# Designing a minibinder for a Capnocytophaga lipocalin-like protein

The target is a lipocalin-like domain-containing protein from Capnocytophaga.

Target sequence: MRKLVGLAAVLALMGACSKKNASLEGNWKIGTITVNGKTQPLDDCTQKTYLSFGKDSITYHSFVAFDNCKENISSLAYVATSDSIKVTNELKRIERSHYQIKGDTLTITDEAEIRGQKLVSKVKLIRMTSDK

Starting binder sequence: QREKFRAEDVPWFLRIIIDAFRDPLRKVYEILKAGGPVTEEATEGVFGVEDAELLAEAMEEAEEEAQ

The predicted pose of the binder on its target:
């Protein structure tokens, strides 16, 4: 009988850690891109770009005018906390981005330093609610 | 001595963004090779001029390393 009580408590704790209302999983259409405080102009192809978050991978579906709006697909492994996305890059280094979900808006903020100059990017994406 | 800019120093998400603006960044790089200067018109309003120059060099170095 005490084993059943312990099992139920473990399941409750695991469920509480899943954060159902702030889930990253799903498809997110690109909305705005800001770099160092300047909002970037997006063409019609780039506006189709979306990210698909699975349980352990991010798949990005990019559309660029350079490639005649053809879909390009690539995937990266990720792990998320309540406010961070960690990605292992192609050189096996871990990169961390801050994220926040407010309703149907995902905001990803990242910083880089290139030649001593800081680049701050902020991307807002909108949850795609299609039945697909 | 040599300060070679490395493509892996650019975060994954910013690299996705850079690829979306590949054409204007390549144009900026060609202007830099010719001795500049880069104007805001040449960037087509993408990034600030200083950022566009930095990213154009990063993109070219990454292409070099891929060879």
């Amino acid at each position: 009988m005490r084993k059943l009580v312990g099992l139920a408590a473990v399941l409750a704790l695991m469920g509480a850690c899943s954060k159902k209302n702030a889930s990253l999983e799903g498809n997110w259409k690109i909305g705005t891109i800001t770099v160092n405080g300047k909002t970037q102009p997006l063409d019609d192809c780039t506006q189709k770009t979306y990210l698909s978050f699975g349980k352990d991978s991010i798949t990005y579906h990019s559309f660029v005018a350079f490639d005649n709006c053809k879909e390009n697909i690539s995937s990266l492994a990720y792990v998320a906390t309540s406010d961070s996305i960690k990605v292992t890059n192609e050189l096996k280094r871990i990169e961390r981005s801050h994220y926040q979900i407010k309703g149907d808006t995902l905001t990803i903020t990242d910083e880089a330093e290139i030649r001593g100059q800081k680049l701050v990017s902020k991307v807002k994406l909108i949850r795609m609610t299609s039945d697909k | 001595q040599r300060e070679k800019f490395r493509a892996e120093d650019v975060p994954w998400f910013l690299r996705i963004i850079i690829d979306a603006f590949r054409d204007p960044l390549r144009k900026v790089y060609e202007i830099l090779k010719a001795g500049g200067p880069v104007t805001e018109e040449a960037t087509e309003g993408v990034f600030g001029v200083e950022d566009a120059e930095l990213l154009a060099e990063a993109m070219e170095e990454a292409e070099e390393e891929a060879q």

Every structure and binding effect described here is a computational prediction, not a measurement.

## Round 1: F47T

Binder loop residue F47 rests against target V35 and Q40 and makes backbone hydrogen bonds to target K38 and Q40. In what direction, if any, would F47T move predicted binding?

Prediction: Downward, so the starting design remains the parent, the best design so far. The variant cannot be placed reliably on the target. Threonine is probably too small to cover the surface under the phenyl ring, which may also steady the loop for its backbone bonds.

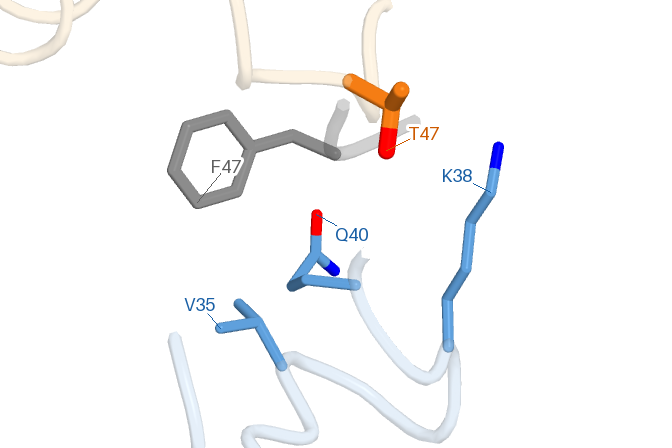
F47T laid onto the parent's pose, with the old side chain in gray, the new one in orange and target V35, K38 and Q40 in blue. Throughout, dashed lines are the polar contacts of just the one model drawn; the text goes by what most predictions agree on, which may be fewer bonds.

## Round 2: L55V

L55, in the binder's second helix, contacts target L119. Does L55V reduce the binder's modelled affinity?

Prediction: Yes, it reduces it, and the parent keeps L55. No dependable model of the complex emerges. Valine is shorter than leucine and less suited to a helix, so it may fall short of target L119 or unsettle the binder itself.

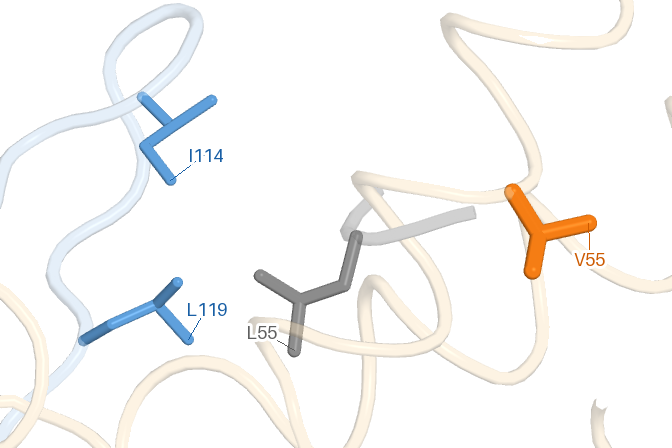
L55V overlaid on the parent's pose, beside target I114 and L119.

## Round 3: F47N

Binder F47 again supplies the loop's packing against target V35 and Q40. Is any binding penalty expected from F47N?

Prediction: Yes, a penalty, and F47 stays. The variant's position on the target is uncertain. Asparagine can form hydrogen bonds, but like threonine it offers little nonpolar surface, which suggests that this site depends on the fit of the phenyl ring.

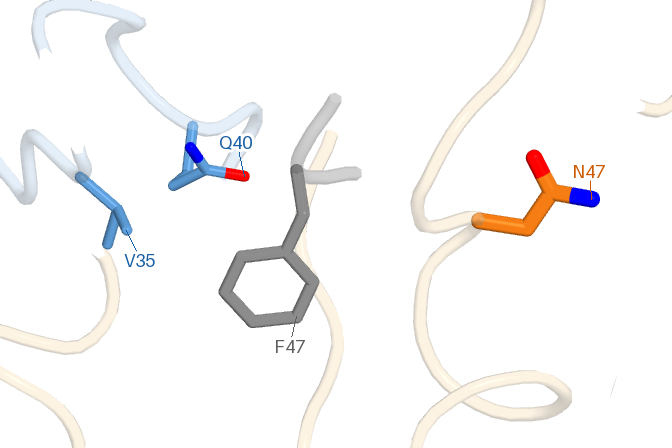
F47N superimposed on the parent's pose, with target V35 and Q40.

## Round 4: D9E/G45K

Both binder residues lie in loops: D9 grazes target R93, and G45 skims target K38, Q40 and P41. Does computed binding get worse or better with D9E/G45K?

Prediction: Far worse, most likely, and neither replacement is kept. There is no trustworthy pose to inspect. Glycine allows backbone angles that lysine disfavors, so G45K could distort the loop carrying binder F47, but its effect cannot be separated from that of D9E.

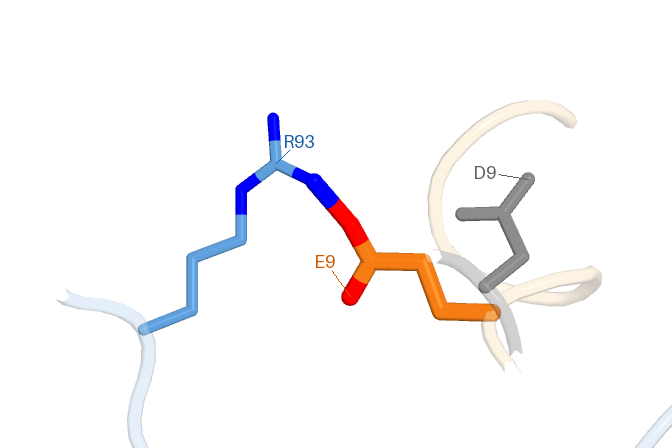
The D9E replacement, shown with target R93.

## Round 5: D19M

D19, in the binder's first helix, makes only glancing contact with target Y60 and V64. Should D19M be avoided?

Prediction: Not necessarily; it is neutral for modelled binding, and the parent stays as it is. Methionine brushes target S62, V64 and N72, while binder D23 loses its packing against target F66. The longer nonpolar side chain apparently buries too little surface to help.

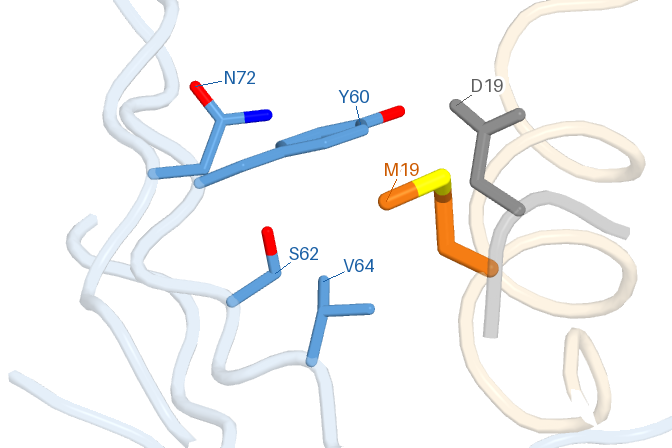
D19M among target Y60, S62, V64 and N72.

## Round 6: I17F

I17, also in the binder's first helix, sits against target I33. Suppose I17F is swapped in. Would that be an upgrade for predicted binding?

Prediction: No, a downgrade, so I17 is retained. The bound arrangement is too uncertain to supply new contacts. Both side chains are hydrophobic, so shape is the likely problem: a rigid ring may crowd a space that accommodates isoleucine.

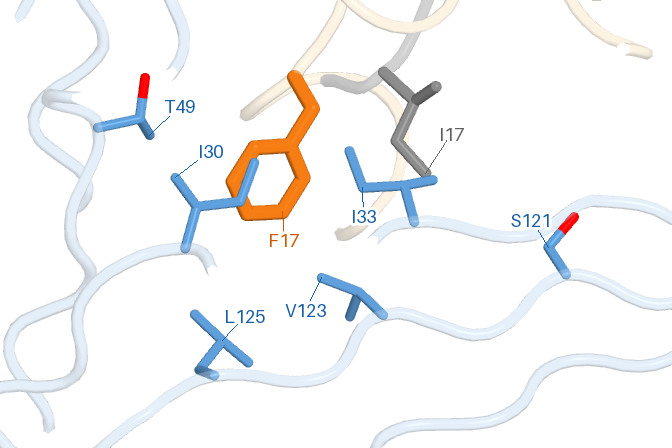
I17F with target I30, I33, T49, S121, V123 and L125.

## Round 7: F13I

From the binder's first helix, F13 meets I108 and V123 on the target's strands. Which way, if at all, would F13I move computed binding?

Prediction: Upward, and the F13I variant becomes the parent. Isoleucine keeps both contacts and adds packing against target D110. Binder I17 now reaches target V123, and binder R15 forms a salt bridge with target E95. The smaller side chain plausibly lets the whole helix settle more closely against the strands.

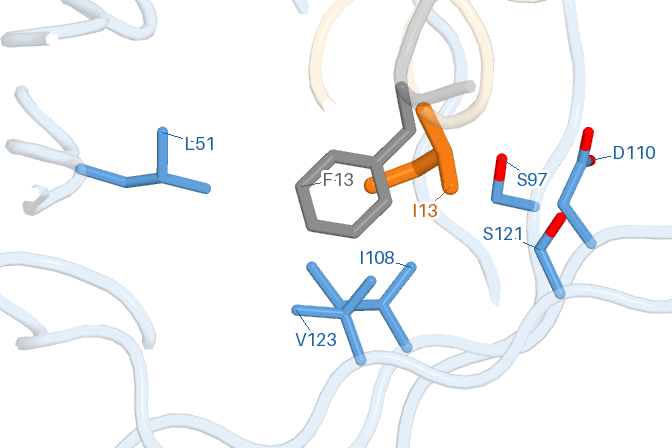
F13I with target L51, S97, I108, D110, S121 and V123.

## Round 8: V10N

Binder loop residue V10 lightly touches target E95 and I114. Does V10N reduce the expected affinity?

Prediction: Yes, it reduces it, and V10 stays. Asparagine retains only the faint contact with target E95. Binder I16 gains packing on target L51, and binder D19 a hydrogen bond to target Y60. However, binder I13, L14 and R15 lose their respective contacts with target V123, L119 and E95. A polar residue here seems to shift how the adjoining helix sits.

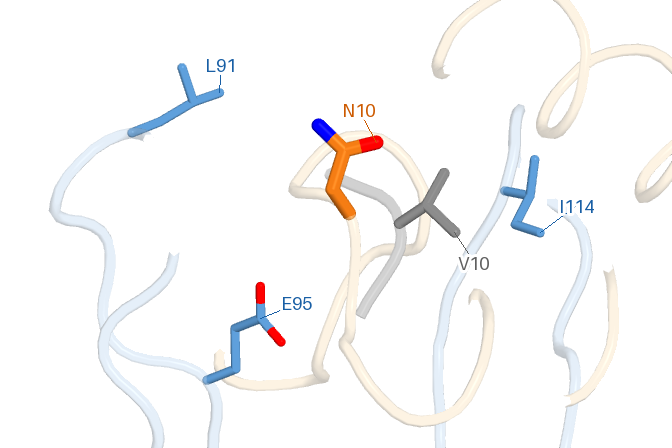
V10N near target L91, E95 and I114.

## Round 9: E61A

In the parent, E61 of the binder's second helix forms a salt bridge with target R115. Is there any predicted binding penalty from E61A?

Prediction: None, and no bonus either, so the parent is unchanged. Alanine makes no consistent target contact, and the bridge between binder R15 and target E95 also disappears. These charge pairs may contribute little, as is common where water competes for them.

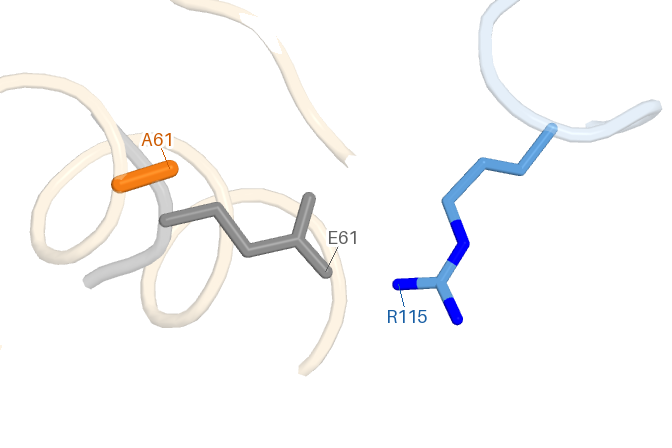
E61A and target R115.

## Round 10: E57Y

Binder E57, one turn earlier in that helix, also forms a salt bridge with target R115. Is modelled binding worse or better with E57Y?

Prediction: Most likely neither, and E57 remains. Tyrosine finds no lasting partner, and binder W12 loses its packing against target E95. Together with the previous round, this suggests that neither glutamate is essential alone, perhaps because the other can still pair with target R115.

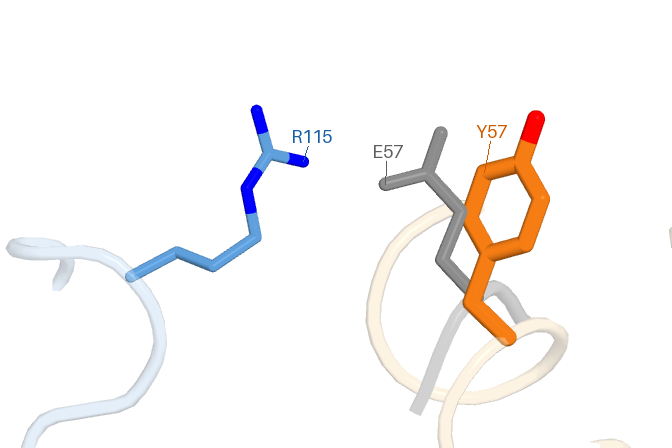
E57Y and target R115.

## Round 11: E8D

Binder loop residue E8 has no stable contact with the target in the current parent. Should E8D be avoided?

Prediction: Not necessarily; computed binding is about the same, and the replacement is not carried forward. Aspartate likewise holds no steady contact. Shortening a loosely engaged side chain while preserving its charge probably changes little at the interface.

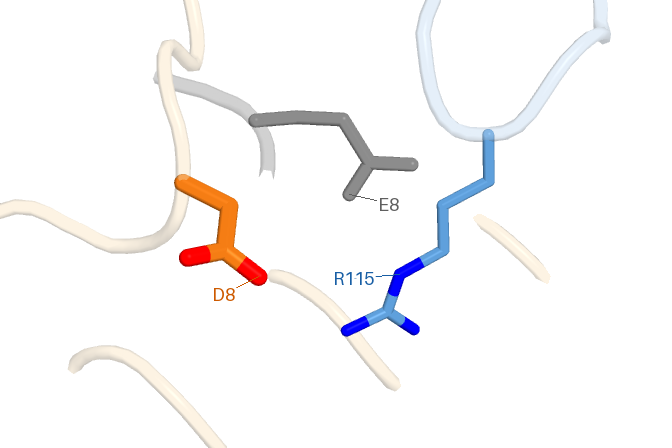
E8D and target R115, with the parent binder laid onto the variant's pose.

## Round 12: V46Y

Binder loop residue V46 leans on target P41. Suppose V46Y is introduced. Would predicted binding see an upgrade?

Prediction: Yes, an upgrade, and V46Y joins F13I in the parent. Tyrosine packs against the same target residue, so no new partner accounts for the gain. Aromatic rings often stack well on proline, and a broader contact with target P41 is a reasonable explanation.

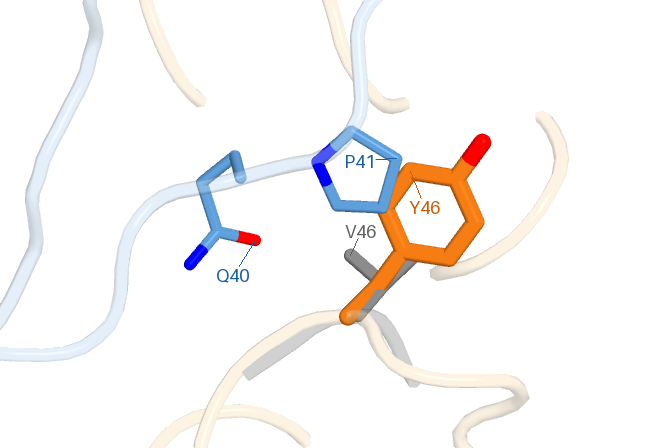
V46Y beside target Q40 and P41.

## Round 13: R22E

In this parent, R22 of the binder's first helix only just reaches target F66. In what direction, if any, would R22E move expected binding?

Prediction: No direction; it stays put, and the parent keeps R22. Glutamate packs against target F66, with no evident benefit. Since reversing the charge is tolerated, charge probably matters little at this position.

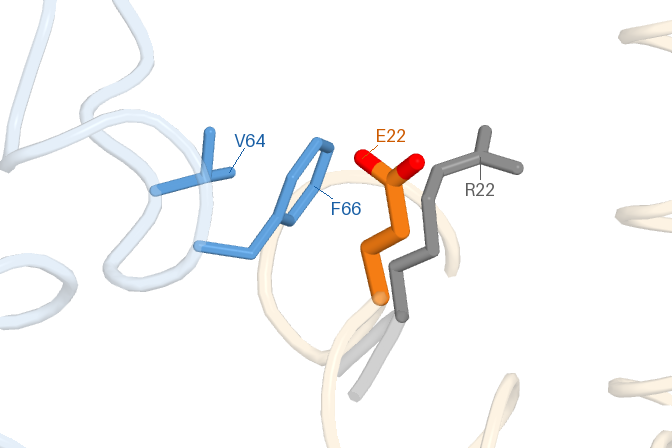
R22E near target V64 and F66.

## Round 14: I13L/G45S

I13, in the binder's first helix, fits against target I108, D110 and V123, while binder loop residue G45 grazes target K38 and P41. Does I13L/G45S reduce modelled affinity?

Prediction: Yes, sharply, and both replacements are dropped. The variant has no reliable pose. Leucine branches differently from isoleucine and may fit poorly, or serine may strain a turn that needs glycine. This is the second large loss involving binder G45, which casts suspicion on that position, although neither round isolates it.

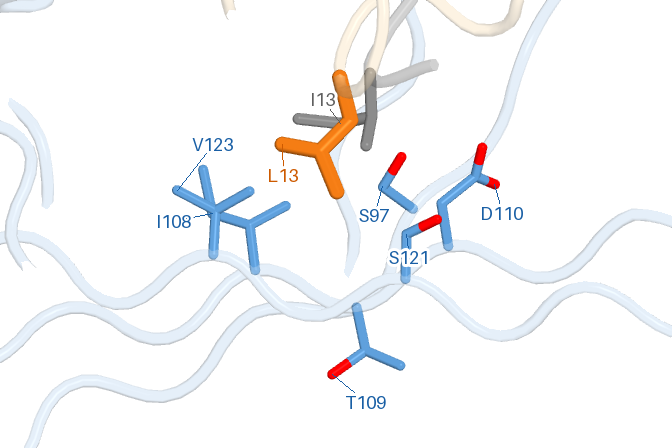
The I13L replacement with target S97, I108, T109, D110, S121 and V123.

## Round 15: D51L

D51, in the binder's second helix, hydrogen-bonds to target N36 and Q117 and lies against target L119. Any computed binding penalty from D51L?

Prediction: Yes, a penalty, so D51 stays. Leucine packs against target V35 and L119 but gives up those hydrogen bonds. The backbone bonds from binder F47 to target K38 and from binder E50 to target Q117 also go, as does the contact of binder L54 with target L119. Farther away, binder D23 gains a hydrogen bond to the backbone of target A65 but approaches the like charge of target D43. Aspartate's polar bonds probably align this region in a way that extra hydrophobic contact cannot.

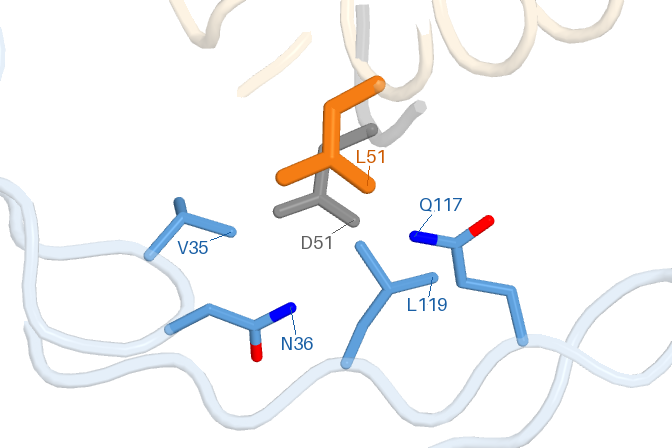
D51L among target V35, N36, Q117 and L119.

## Round 16: F5V/A20Q

Binder loop residue F5 has no persistent target contact in this parent, and A20, in the binder's first helix, makes a backbone hydrogen bond to target T46. Does predicted binding get worse or better with F5V/A20Q?

Prediction: Better, most likely, and both replacements enter the parent. Binder V5 packs against target I114 and R115, while binder L54 loses its contact with that arginine. Binder Q20 hydrogen-bonds to target T46, T49, Y60 and S62 and nestles against both threonines. Glutamine's amide can donate and accept hydrogen bonds, which should suit this cluster of hydroxyl groups. Either replacement, or both, could be responsible for the gain.

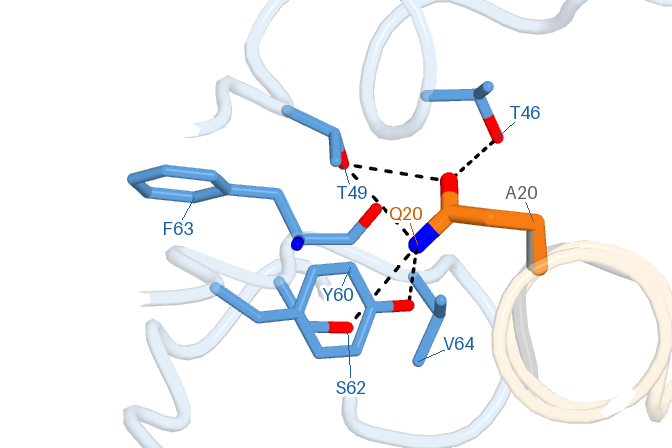
The A20Q replacement with target T46, T49, Y60, S62, F63 and V64.

## Round 17: F47W

Binder loop residue F47 still covers target V35 and Q40, with backbone hydrogen bonds to target K38 and Q40. Should F47W be avoided?

Prediction: Yes, modelled binding drops, and the parent keeps F47. Tryptophan preserves the packing and hydrogen-bonds to target Q40, and binder Y46 gains a backbone bond to the same residue. However, the backbone bonds made at binder position 47 are lost. The larger ring probably pushes the loop out of register, so being aromatic is not enough.

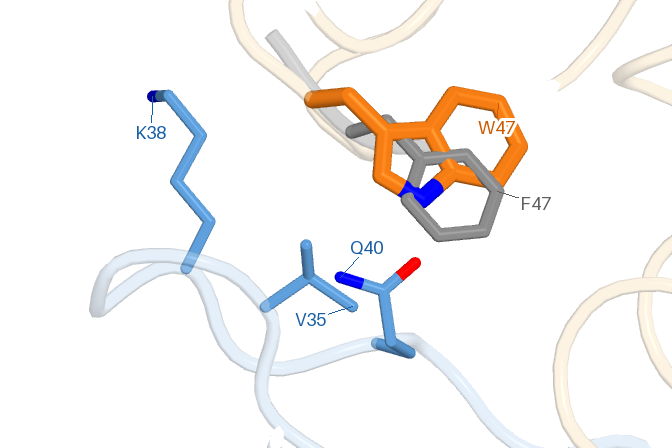
F47W beside target V35, K38 and Q40.

## The best design

The best design carries F5V/F13I/A20Q/V46Y. It is predicted to bind far better than the starting design, and its interface is modelled with confidence.

Final binder sequence: QREKVRAEDVPWILRIIIDQFRDPLRKVYEILKAGGPVTEEATEGYFGVEDAELLAEAMEEAEEEAQ

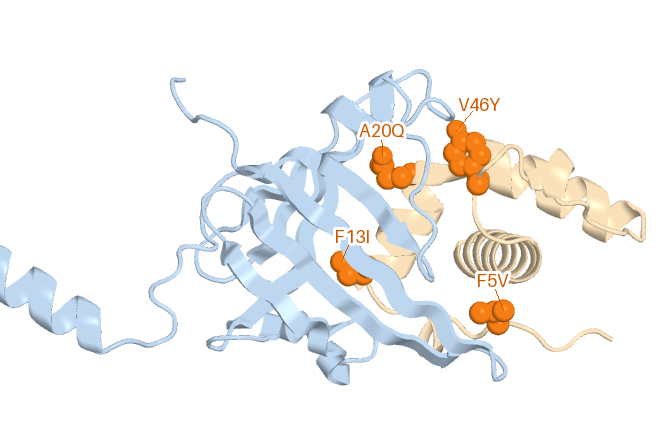
The whole final complex, with the target in pale blue, the binder in pale orange and the side chains that differ from the start as orange spheres.

## What this target wants from a binder

The predictions favor a first helix that presents closely fitting hydrophobic side chains to the target's strands. Binder W12, never varied here, lies against target I58, L76, V87 and I108, with binder L14, I16 and F21 extending the packing. At binder positions 13 and 17, isoleucine is preferred to the bulkier phenylalanine. Glutamine at binder position 20 meets the hydroxyl groups of target T46, T49, Y60 and S62, and valine at position 5 meets target I114 and R115, though these two are supported only as a pair.

In the binder loop before the second helix, the models favor tyrosine at position 46 against target P41 and phenylalanine at 47 against target V35 and Q40. In the second helix, they favor aspartate at 51 for its hydrogen bonds to target N36 and Q117, and leucine over valine at 55. Binder positions 8, 19, 22, 57 and 61 each tolerate the one replacement tried, without a predicted gain.

The predictions argue against small polar residues or tryptophan at binder position 47, asparagine at 10, and leucine at 51. Keeping binder G45 is also prudent, since both variants that replace it fare far worse in the models, although each carries a second change.